Designing a nanobody against a YlxR family protein

Target, a YlxR family protein from a Chloroflexota bacterium: MVLGGARGGPPRKHPVRSCVACRTARDKRELVRIVRTPDRRVVIDPTGRVAGRGAYLCADGSCWKVALQKGTITRALSTQLPPELVEHLNAGPVAREQGLGD

Starting nanobody: EVQLQASGGGFVQPGGSLRLSCAASGSIANLGSVGWFRQAPGKEREFVSAIITVGEPESYYADSVKGRFTISRDNSKNTVYLQMNSLRAEDTATYYCAPAFIAGGRFRAFYWGQGTQVTVSS

Here is the predicted structure of the unmutated complex.
């Protein structure tokens, strides 16, 4: 998908990416990036700027089990996932905390 | 699974310093980032600081601690440190470290483990 073909309008407020599990396009801030780094670690990319090949998932955790079950992350990154990441994706994120970065 | 253990809390006078440690049972580079969060009695948990543990290190601080606290990491020891200087009574809290990630422009934790108590009192 080529997103940079047209110029001239006001810039978009936030970039849009698609979740590899549900294929829904979302504001990048509503997604979390999983990255395979050049030294072959596979981690949740905390900033979206870690070097490597990336795949996006819905940040609310709703698609994480499906992504594991269907192997969409392993396919997108051409690698197996480490057990730590599989455990975190199966458990889902902790409920939102008040006061965190607000 | 990787376990994170916070330690190094204690009693200190205002203006004093403490160094907290967050020791991991496995490689912290596999976590992406590690964050410090704190909870004072009767208040909600809040973000304190985070450091990127994969690739280039990058550090983040809540406005309330910026300039006084320094986060660092040693990937070879699988440990993250929080150096807390110029401590104030308002820094009194239980401090937790956790694997973290950014969603909606804010750091969130995957889970909460045992914390370490920091008490700043004259």
């Amino acid at each position: 998908m080529v997103l940079g073909g047209a110029r001239g309008g006001p810039p978009r407020k936030h970039p849009v990416r698609s979740c590899v599990a549900c294929r829904t396009a979302r504001d990048k801030r509503e997604l979390v990036r999983i990255v395979r780094t050049p030294d072959r670690r596979v981690v949740i990319d905390p900033t979206g700027r870690v070097a490597g090949r990336g795949a996006y998932l819905c940040a609310d955790g709703s698609c994480w089990k499906v992504a594991l079950q269907k192997g969409t992350i392993t396919r997108a990154l051409s690698t197996q996932l480490p057990p730590e990441l599989v455990e975190h994706l199966n458990a889902g994120p902790v409920a939102r905390e008040q006061g965190l970065g607000d | 699974e990787v376990q994170l253990q916070a330690s190094g809390g204690g009693f200190v006078q205002p203006g004093g310093s403490l160094r907290l440690s967050c020791a991991a049972s496995g490689s912290i580079a596999n976590l992406g980032s590690v964050g410090w969060f704190r909870q004072a009695p009767g208040k909600e948990r809040e973000f304190v600081s985070a450091i990127i543990t994969v690739g280039e290190p990058e550090s983040y601080y809540a406005d309330s601690v910026k300039g006084r606290f320094t986060i660092s990491r040693d990937n070879s020891k699988n440990t993250v440190y929080l150096q807390m200087n110029s401590l104030r009574a308002e820094d009194t809290a239980t401090y937790y470290c956790a694997p973290a990630f950014i969603a909606g422009g804010r750091f969130r934790a995957f889970y909460w483990g045992q914390g370490t108590q920091v008490t700043v009192s004259s």

The site includes a target strand and loop running from R41 to V50, nearby V32 and W64, a helix bearing E84 and H88, and the stretch from P93 onward. All structures and binding effects here come from computation, not experiment.

Numbering is sequential along each chain, not by an antibody scheme. Target residues are called such; all others belong to the binder. Each trial modifies the working design, the best so far, which changes only when a substitution is said to be kept.

Trial 1. Q: N30 in CDR1 hydrogen-bonds to target R41 and E84. What does N30Q do? A: Predicted binding is reduced, and no reliable pose emerges. Glutamine retains the amide, but its extra methylene may carry that group past its partners.

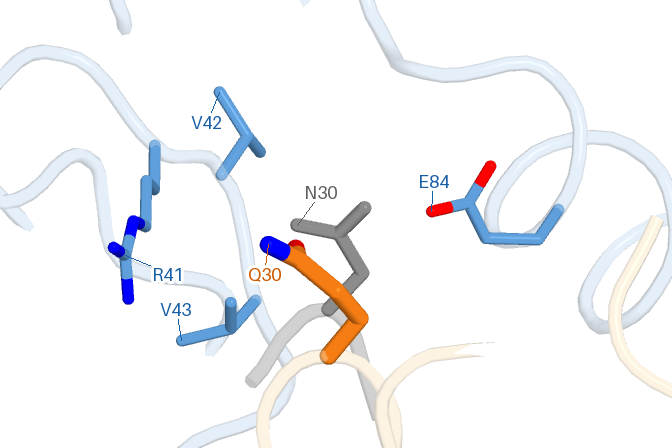
N30Q near target R41 and E84, with the old side chain in gray, the new in orange and target residues in blue. These views use one predicted model apiece and draw its polar contacts as dashes; the text counts only contacts that most of the models share.

Trial 2. Q: In CDR3, F101 rests against target V32, I44 and P93, while A103 grazes target R29 and A59. How does F101Q/A103D fare? A: The pair is predicted to be very damaging, and its placement is uncertain. Losing a ring from a hydrophobic patch is a plausible cause, though either substitution could contribute.

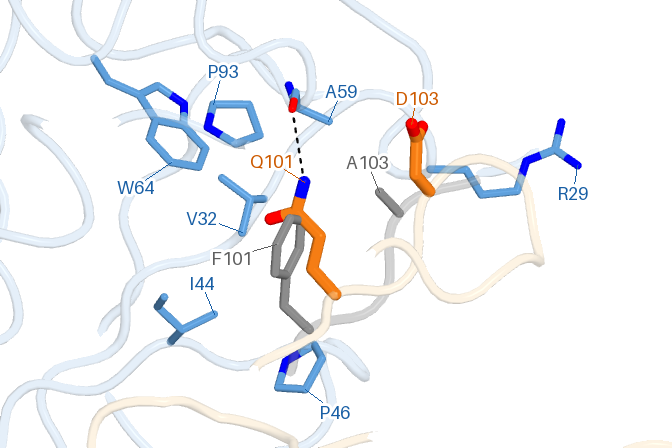
F101Q/A103D with target R29, V32, I44, A59 and P93.

Trial 3. Q: What about F101K alone, replacing the ring that meets target V32, I44 and P93? A: Predicted affinity is much lower, with no dependable pose. Lysine probably loses the ring's broad packing and brings a charge into nonpolar surroundings.

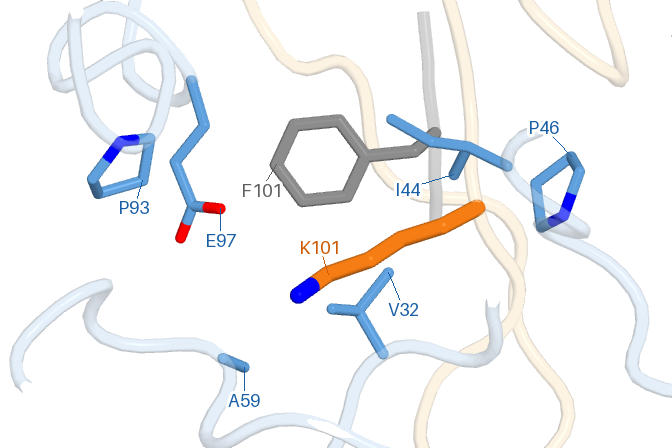
F101K among target V32, I44 and P93.

Trial 4. Q: S33 in CDR1 lies against target P46. What follows from S33E? A: The variant is predicted to bind far worse and cannot be placed with confidence. Glutamate may be too long for this spot, and proline offers its charge no partner.

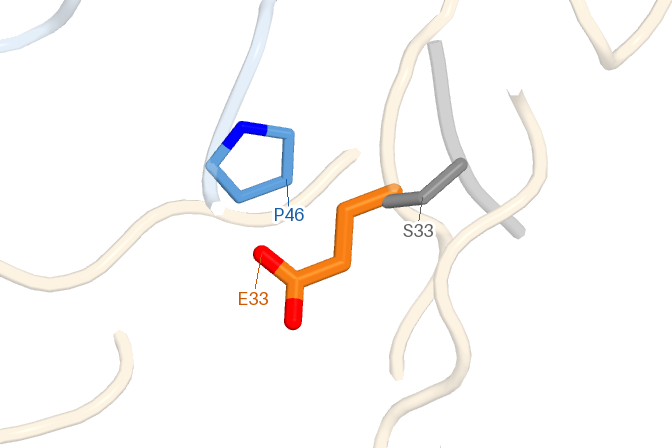
S33E beside target P46.

Trial 5. Q: I52 in CDR2 contacts target P46 and T47. What is the effect of I52L? A: It is predicted to be harmful, leaving the pose unresolved. The two residues are equally large, so shape may matter: isoleucine branches at the beta carbon, leucine farther out.

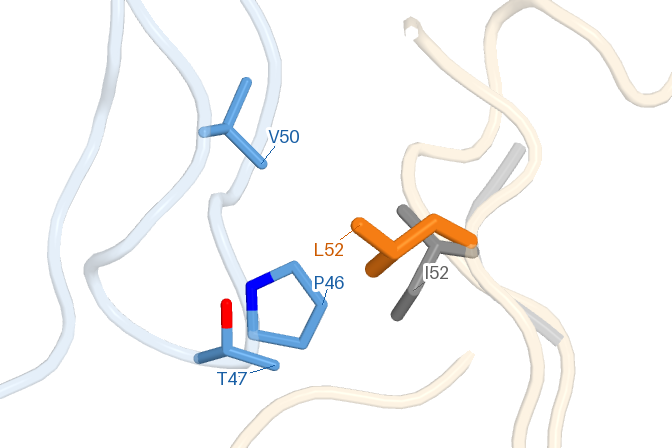
I52L near target P46, T47 and V50.

Trial 6. Q: Y111 in CDR3 only brushes target H88 and V94. How does Y111H compare? A: Predicted binding is essentially unchanged, and tyrosine stays. Histidine packs against target H88 and the A29 backbone gains a hydrogen bond to target R41, while I102 loses target T47. These small changes may cancel.

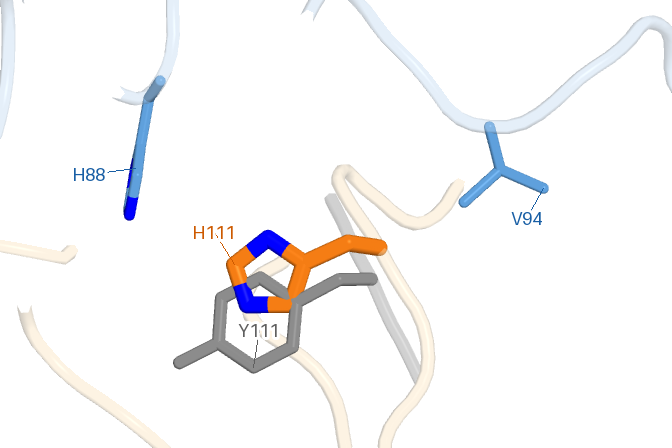
Y111H with target H88 and V94.

Trial 7. Q: G32 in CDR1 makes glancing contact with target V43, I44 and P46. What happens with G32R? A: It is predicted to be severely damaging, and no trustworthy pose results. Glycine probably lets the loop approach the target strand too closely for a long side chain to fit.

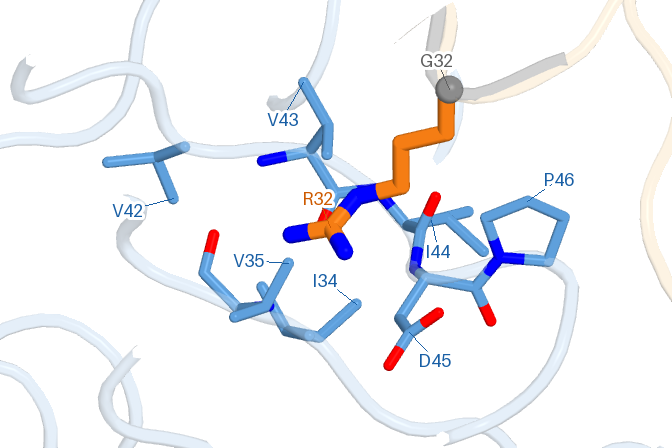
G32R laid onto the earlier design's pose, near target V43, I44 and P46.

Trial 8. Q: A29 in CDR1 packs against target R41. What does A29F do? A: Predicted binding is greatly improved, and the substitution is kept. The ring itself has no lasting target contact, but the pose moves. L31 gains a backbone-to-backbone hydrogen bond with target I44 and packing on target E84, and V2 meets target E87. N30 loses both hydrogen bonds, and I102 leaves target T47. The benefit seems indirect, perhaps through reshaping CDR1.

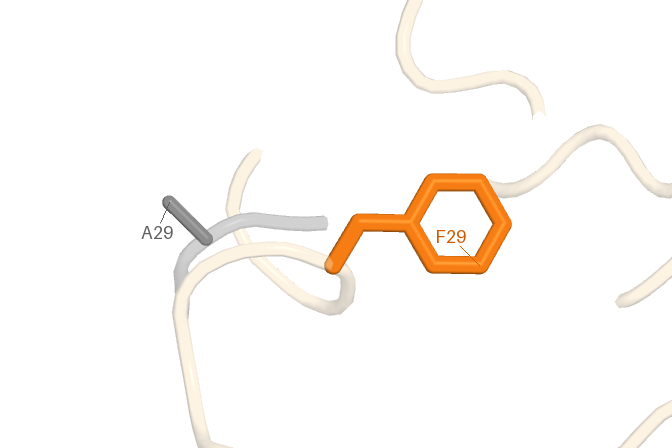
A29F, with the old binder laid onto the new pose and no target residue near enough to draw.

Trial 9. Q: A103 lightly touches target R29 and A59. How does A103T fare? A: Predicted affinity is much lower. Threonine hydrogen-bonds to the backbone of target R29, and I102 gains a backbone bond with target P46, but the binder shifts and L31 loses its hold on target I44 and E84. The new bonds apparently do not repay that displacement.

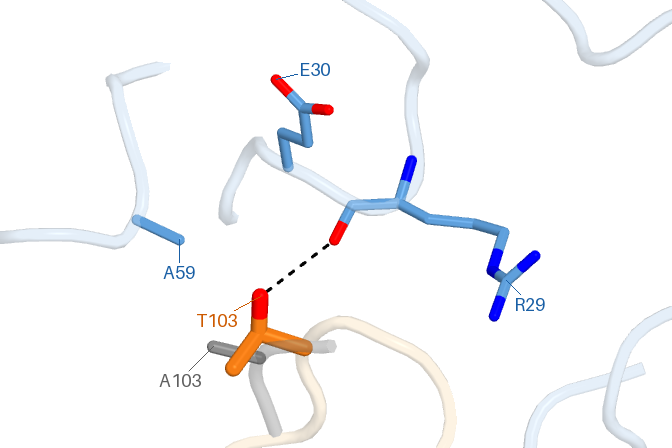
A103T beside target R29, E30 and A59.

Trial 10. Q: L31 in CDR1 pairs its backbone with target I44 and packs against target E84, L85 and H88. What comes of L31S? A: The variant is predicted to bind worse. In an altered pose, serine just skims target I44 and H88. Leucine's side chain probably seats the loop so that the backbone bond can form.

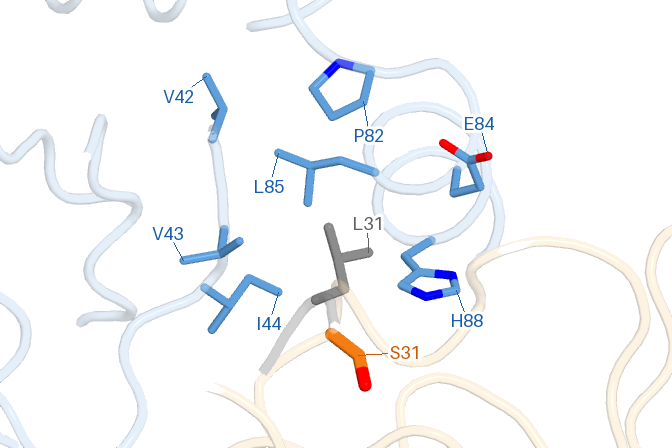
L31S with target I44, E84, L85 and H88.

Trial 11. Q: F101 now contacts target V32, A59, W64 and P93. What is the result of F101M? A: It is predicted to be very harmful, with no convincing pose. Methionine is also hydrophobic, which suggests that the pocket needs a flat, rigid ring as well as nonpolar character.

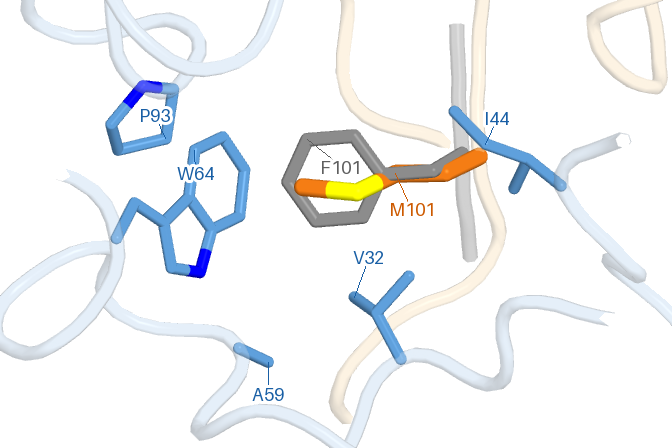
F101M among target V32, A59, W64 and P93.

Trial 12. Q: L31 engages target I44, E84, L85 and H88, and A109 in CDR3 pairs its backbone with target V94. How does L31I/A109T compare? A: Predicted binding is reduced. Threonine keeps its backbone bond and adds packing on target V94, but isoleucine retains only target H88. The pose shifts, F101 leaves target P93, and Y111 loses a hydrogen bond to target H88. A poorer fit at 31 is plausible, although the substitutions are not separated.

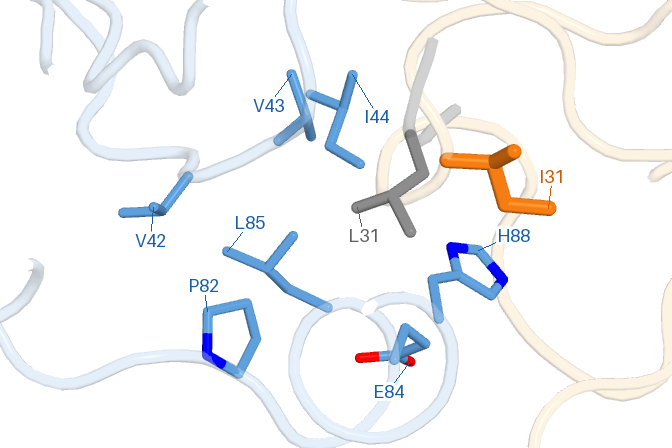
L31I with target I44, E84, L85 and H88.

Trial 13. Q: R108 in CDR3 hydrogen-bonds to the backbone of target V94, close to the like charge of target R96. Y111 hydrogen-bonds to target H88 and packs on it and target A91. What does R108T/Y111F do? A: Predicted affinity is lower. T108 lies against target A95 and R96, and F111 against target H88, but both hydrogen bonds are gone. As the pose changes, N30 takes over from L31 in pairing with target I44. The missing hydroxyl may matter, but neither substitution is isolated.

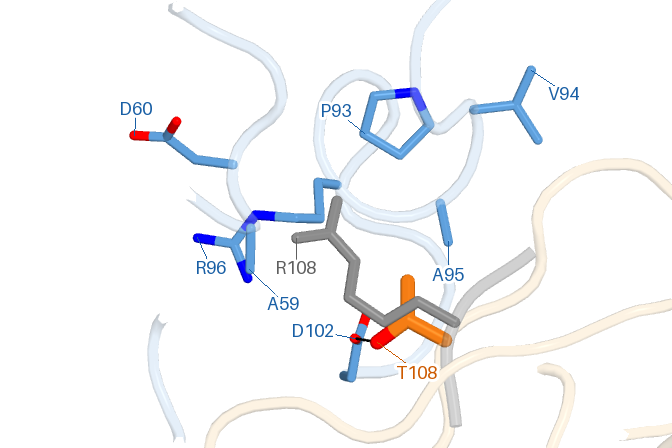
R108T near target V94, A95 and R96.

Trial 14. Q: What about Y111L, at the tyrosine that meets target H88 and A91? A: The variant is predicted to bind far worse. Leucine makes only faint contact with target V94, the pose moves, and L31 lets go of target I44 and E84. A ring able to hydrogen-bond seems to suit target H88, consistent with histidine being tolerated in the earlier pose.

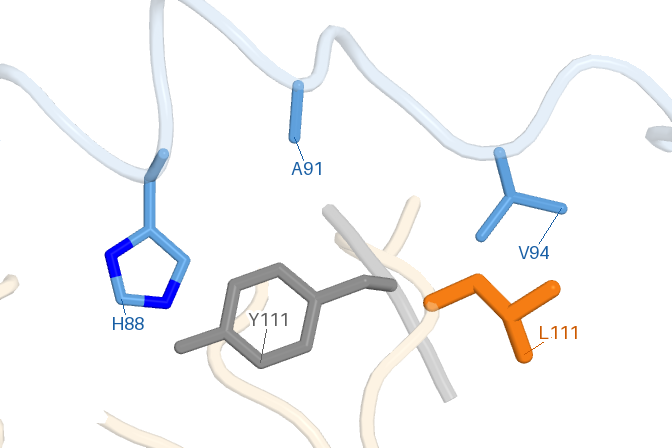
Y111L with target H88, A91 and V94.

Trial 15. Q: A103 sits at the edge of target R29 and A59. How does A103S fare? A: It is predicted to be highly damaging. Serine's own contacts resemble alanine's and do not explain so large an effect. The binder does shift, again breaking the L31 backbone bond with target I44, and Y111 leaves target A91.

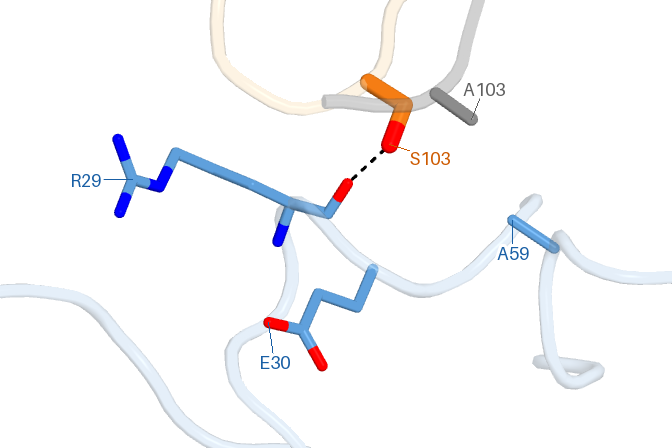
A103S beside target R29, E30 and A59.

Trial 16. Q: I102 in CDR3 packs against target P46. What follows from I102R? A: It is predicted to be helpful and joins the working design. Arginine also packs on target P46, presumably through its aliphatic stem. No new contact accounts for the gain.

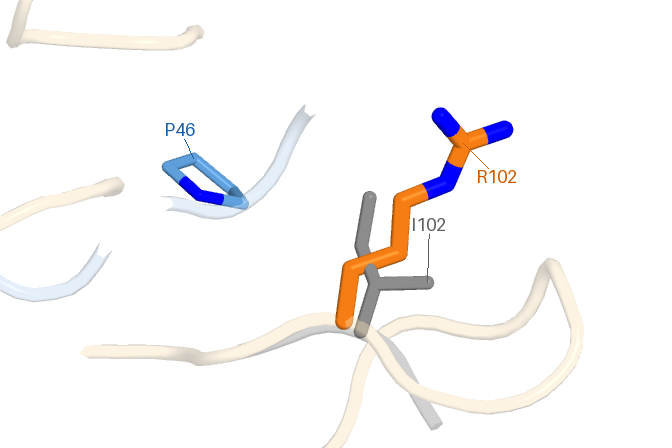
I102R beside target P46.

Trial 17. Q: F101 contacts target V32, A59, W64 and P93, and R102 contacts target P46. What does F101Y/R102I do? A: Predicted binding is reduced. Both positions preserve their packing, and tyrosine adds a hydrogen bond to the backbone of target A59. Undoing the previous trial's substitution could explain the loss by itself, so tyrosine's own effect remains open.

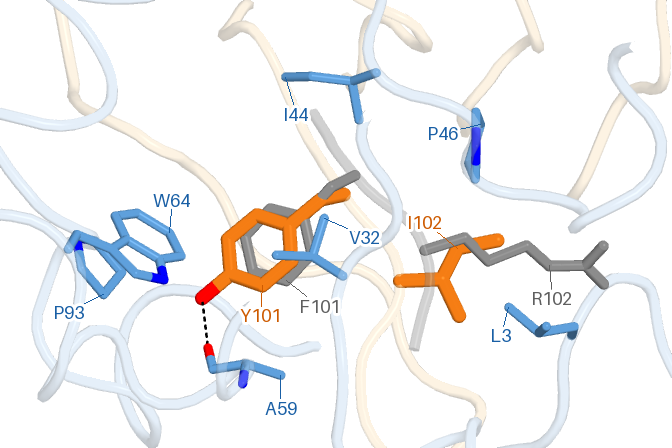
F101Y/R102I with target V32, P46, A59, W64 and P93.

Trial 18. Q: I52 packs against target P46 and T47, while R108 now only grazes target A59 and P93. How does I52T/R108G compare? A: The pair is predicted to be advantageous, and both are kept. T52 holds target P46, and G108 brushes target A95 and R96. I28 gains packing on target H88, S33 on target P46 and framework F47 on target E97, while F101 loses target A59. Threonine preserves beta branching, and glycine may ease crowding or repulsion near target R96, but neither can be credited alone.

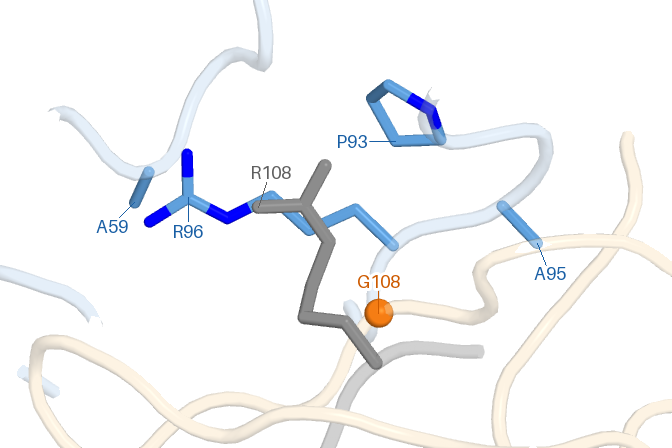
R108G near target A59, P93, A95 and R96.

Trial 19. Q: F110 in CDR3 lies against target I44, W64 and H88. What happens with F110A? A: Predicted affinity is far lower, and the pose becomes uncertain. A methyl group probably leaves a cavity where the ring bridged the target's strand and helices.

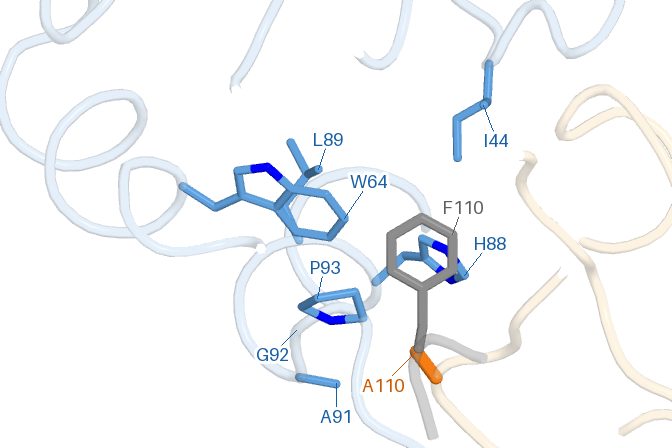
F110A among target I44, W64 and H88.

The best design is the working design from trial 18, carrying A29F/I52T/I102R/R108G. It has a confidently modelled interface and is predicted to bind far better than the start.

Final nanobody: EVQLQASGGGFVQPGGSLRLSCAASGSIFNLGSVGWFRQAPGKEREFVSAITTVGEPESYYADSVKGRFTISRDNSKNTVYLQMNSLRAEDTATYYCAPAFRAGGRFGAFYWGQGTQVTVSS

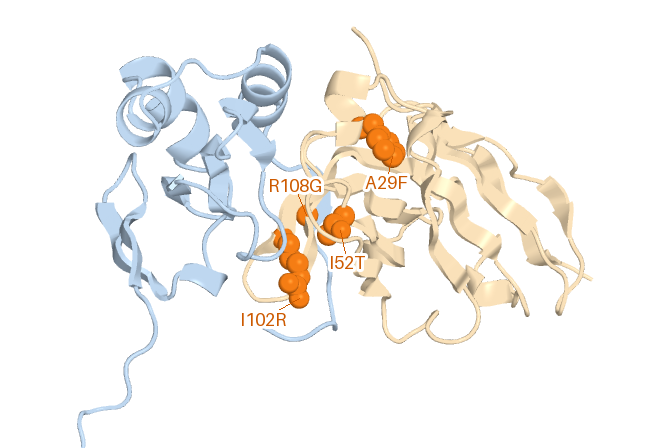
The whole final complex, with the target in pale blue, the binder in pale orange and side chains that differ from the start as orange spheres.

What does this target want? The predictions favor two phenylalanines at the core: F101 against target V32, W64 and P93, and F110 against target I44, W64 and H88. Beside them they favor leucine at 31, packing on the target helix while its backbone pairs with target I44, and a hydrogen-bonding ring at 111 facing target H88. F29 appears to support this arrangement indirectly.

Around target P46, the predictions favor glycine at 32, serine at 33, arginine at 102 and a beta-branched residue at 52, with T52 supported only together with G108. Untested contacts complete the modelled interface: a salt bridge from E58 to target R49, and backbone bonds from G104 to target R29, F107 to target E97, and A109 to target V94 and A95.

The predictions argue against nonaromatic replacements at 101, 110 or 111, long charged side chains at 32 or 33, and serine or threonine in place of A103. They also disfavor extra hydrogen bonds that come at the cost of pulling L31 away from the target strand.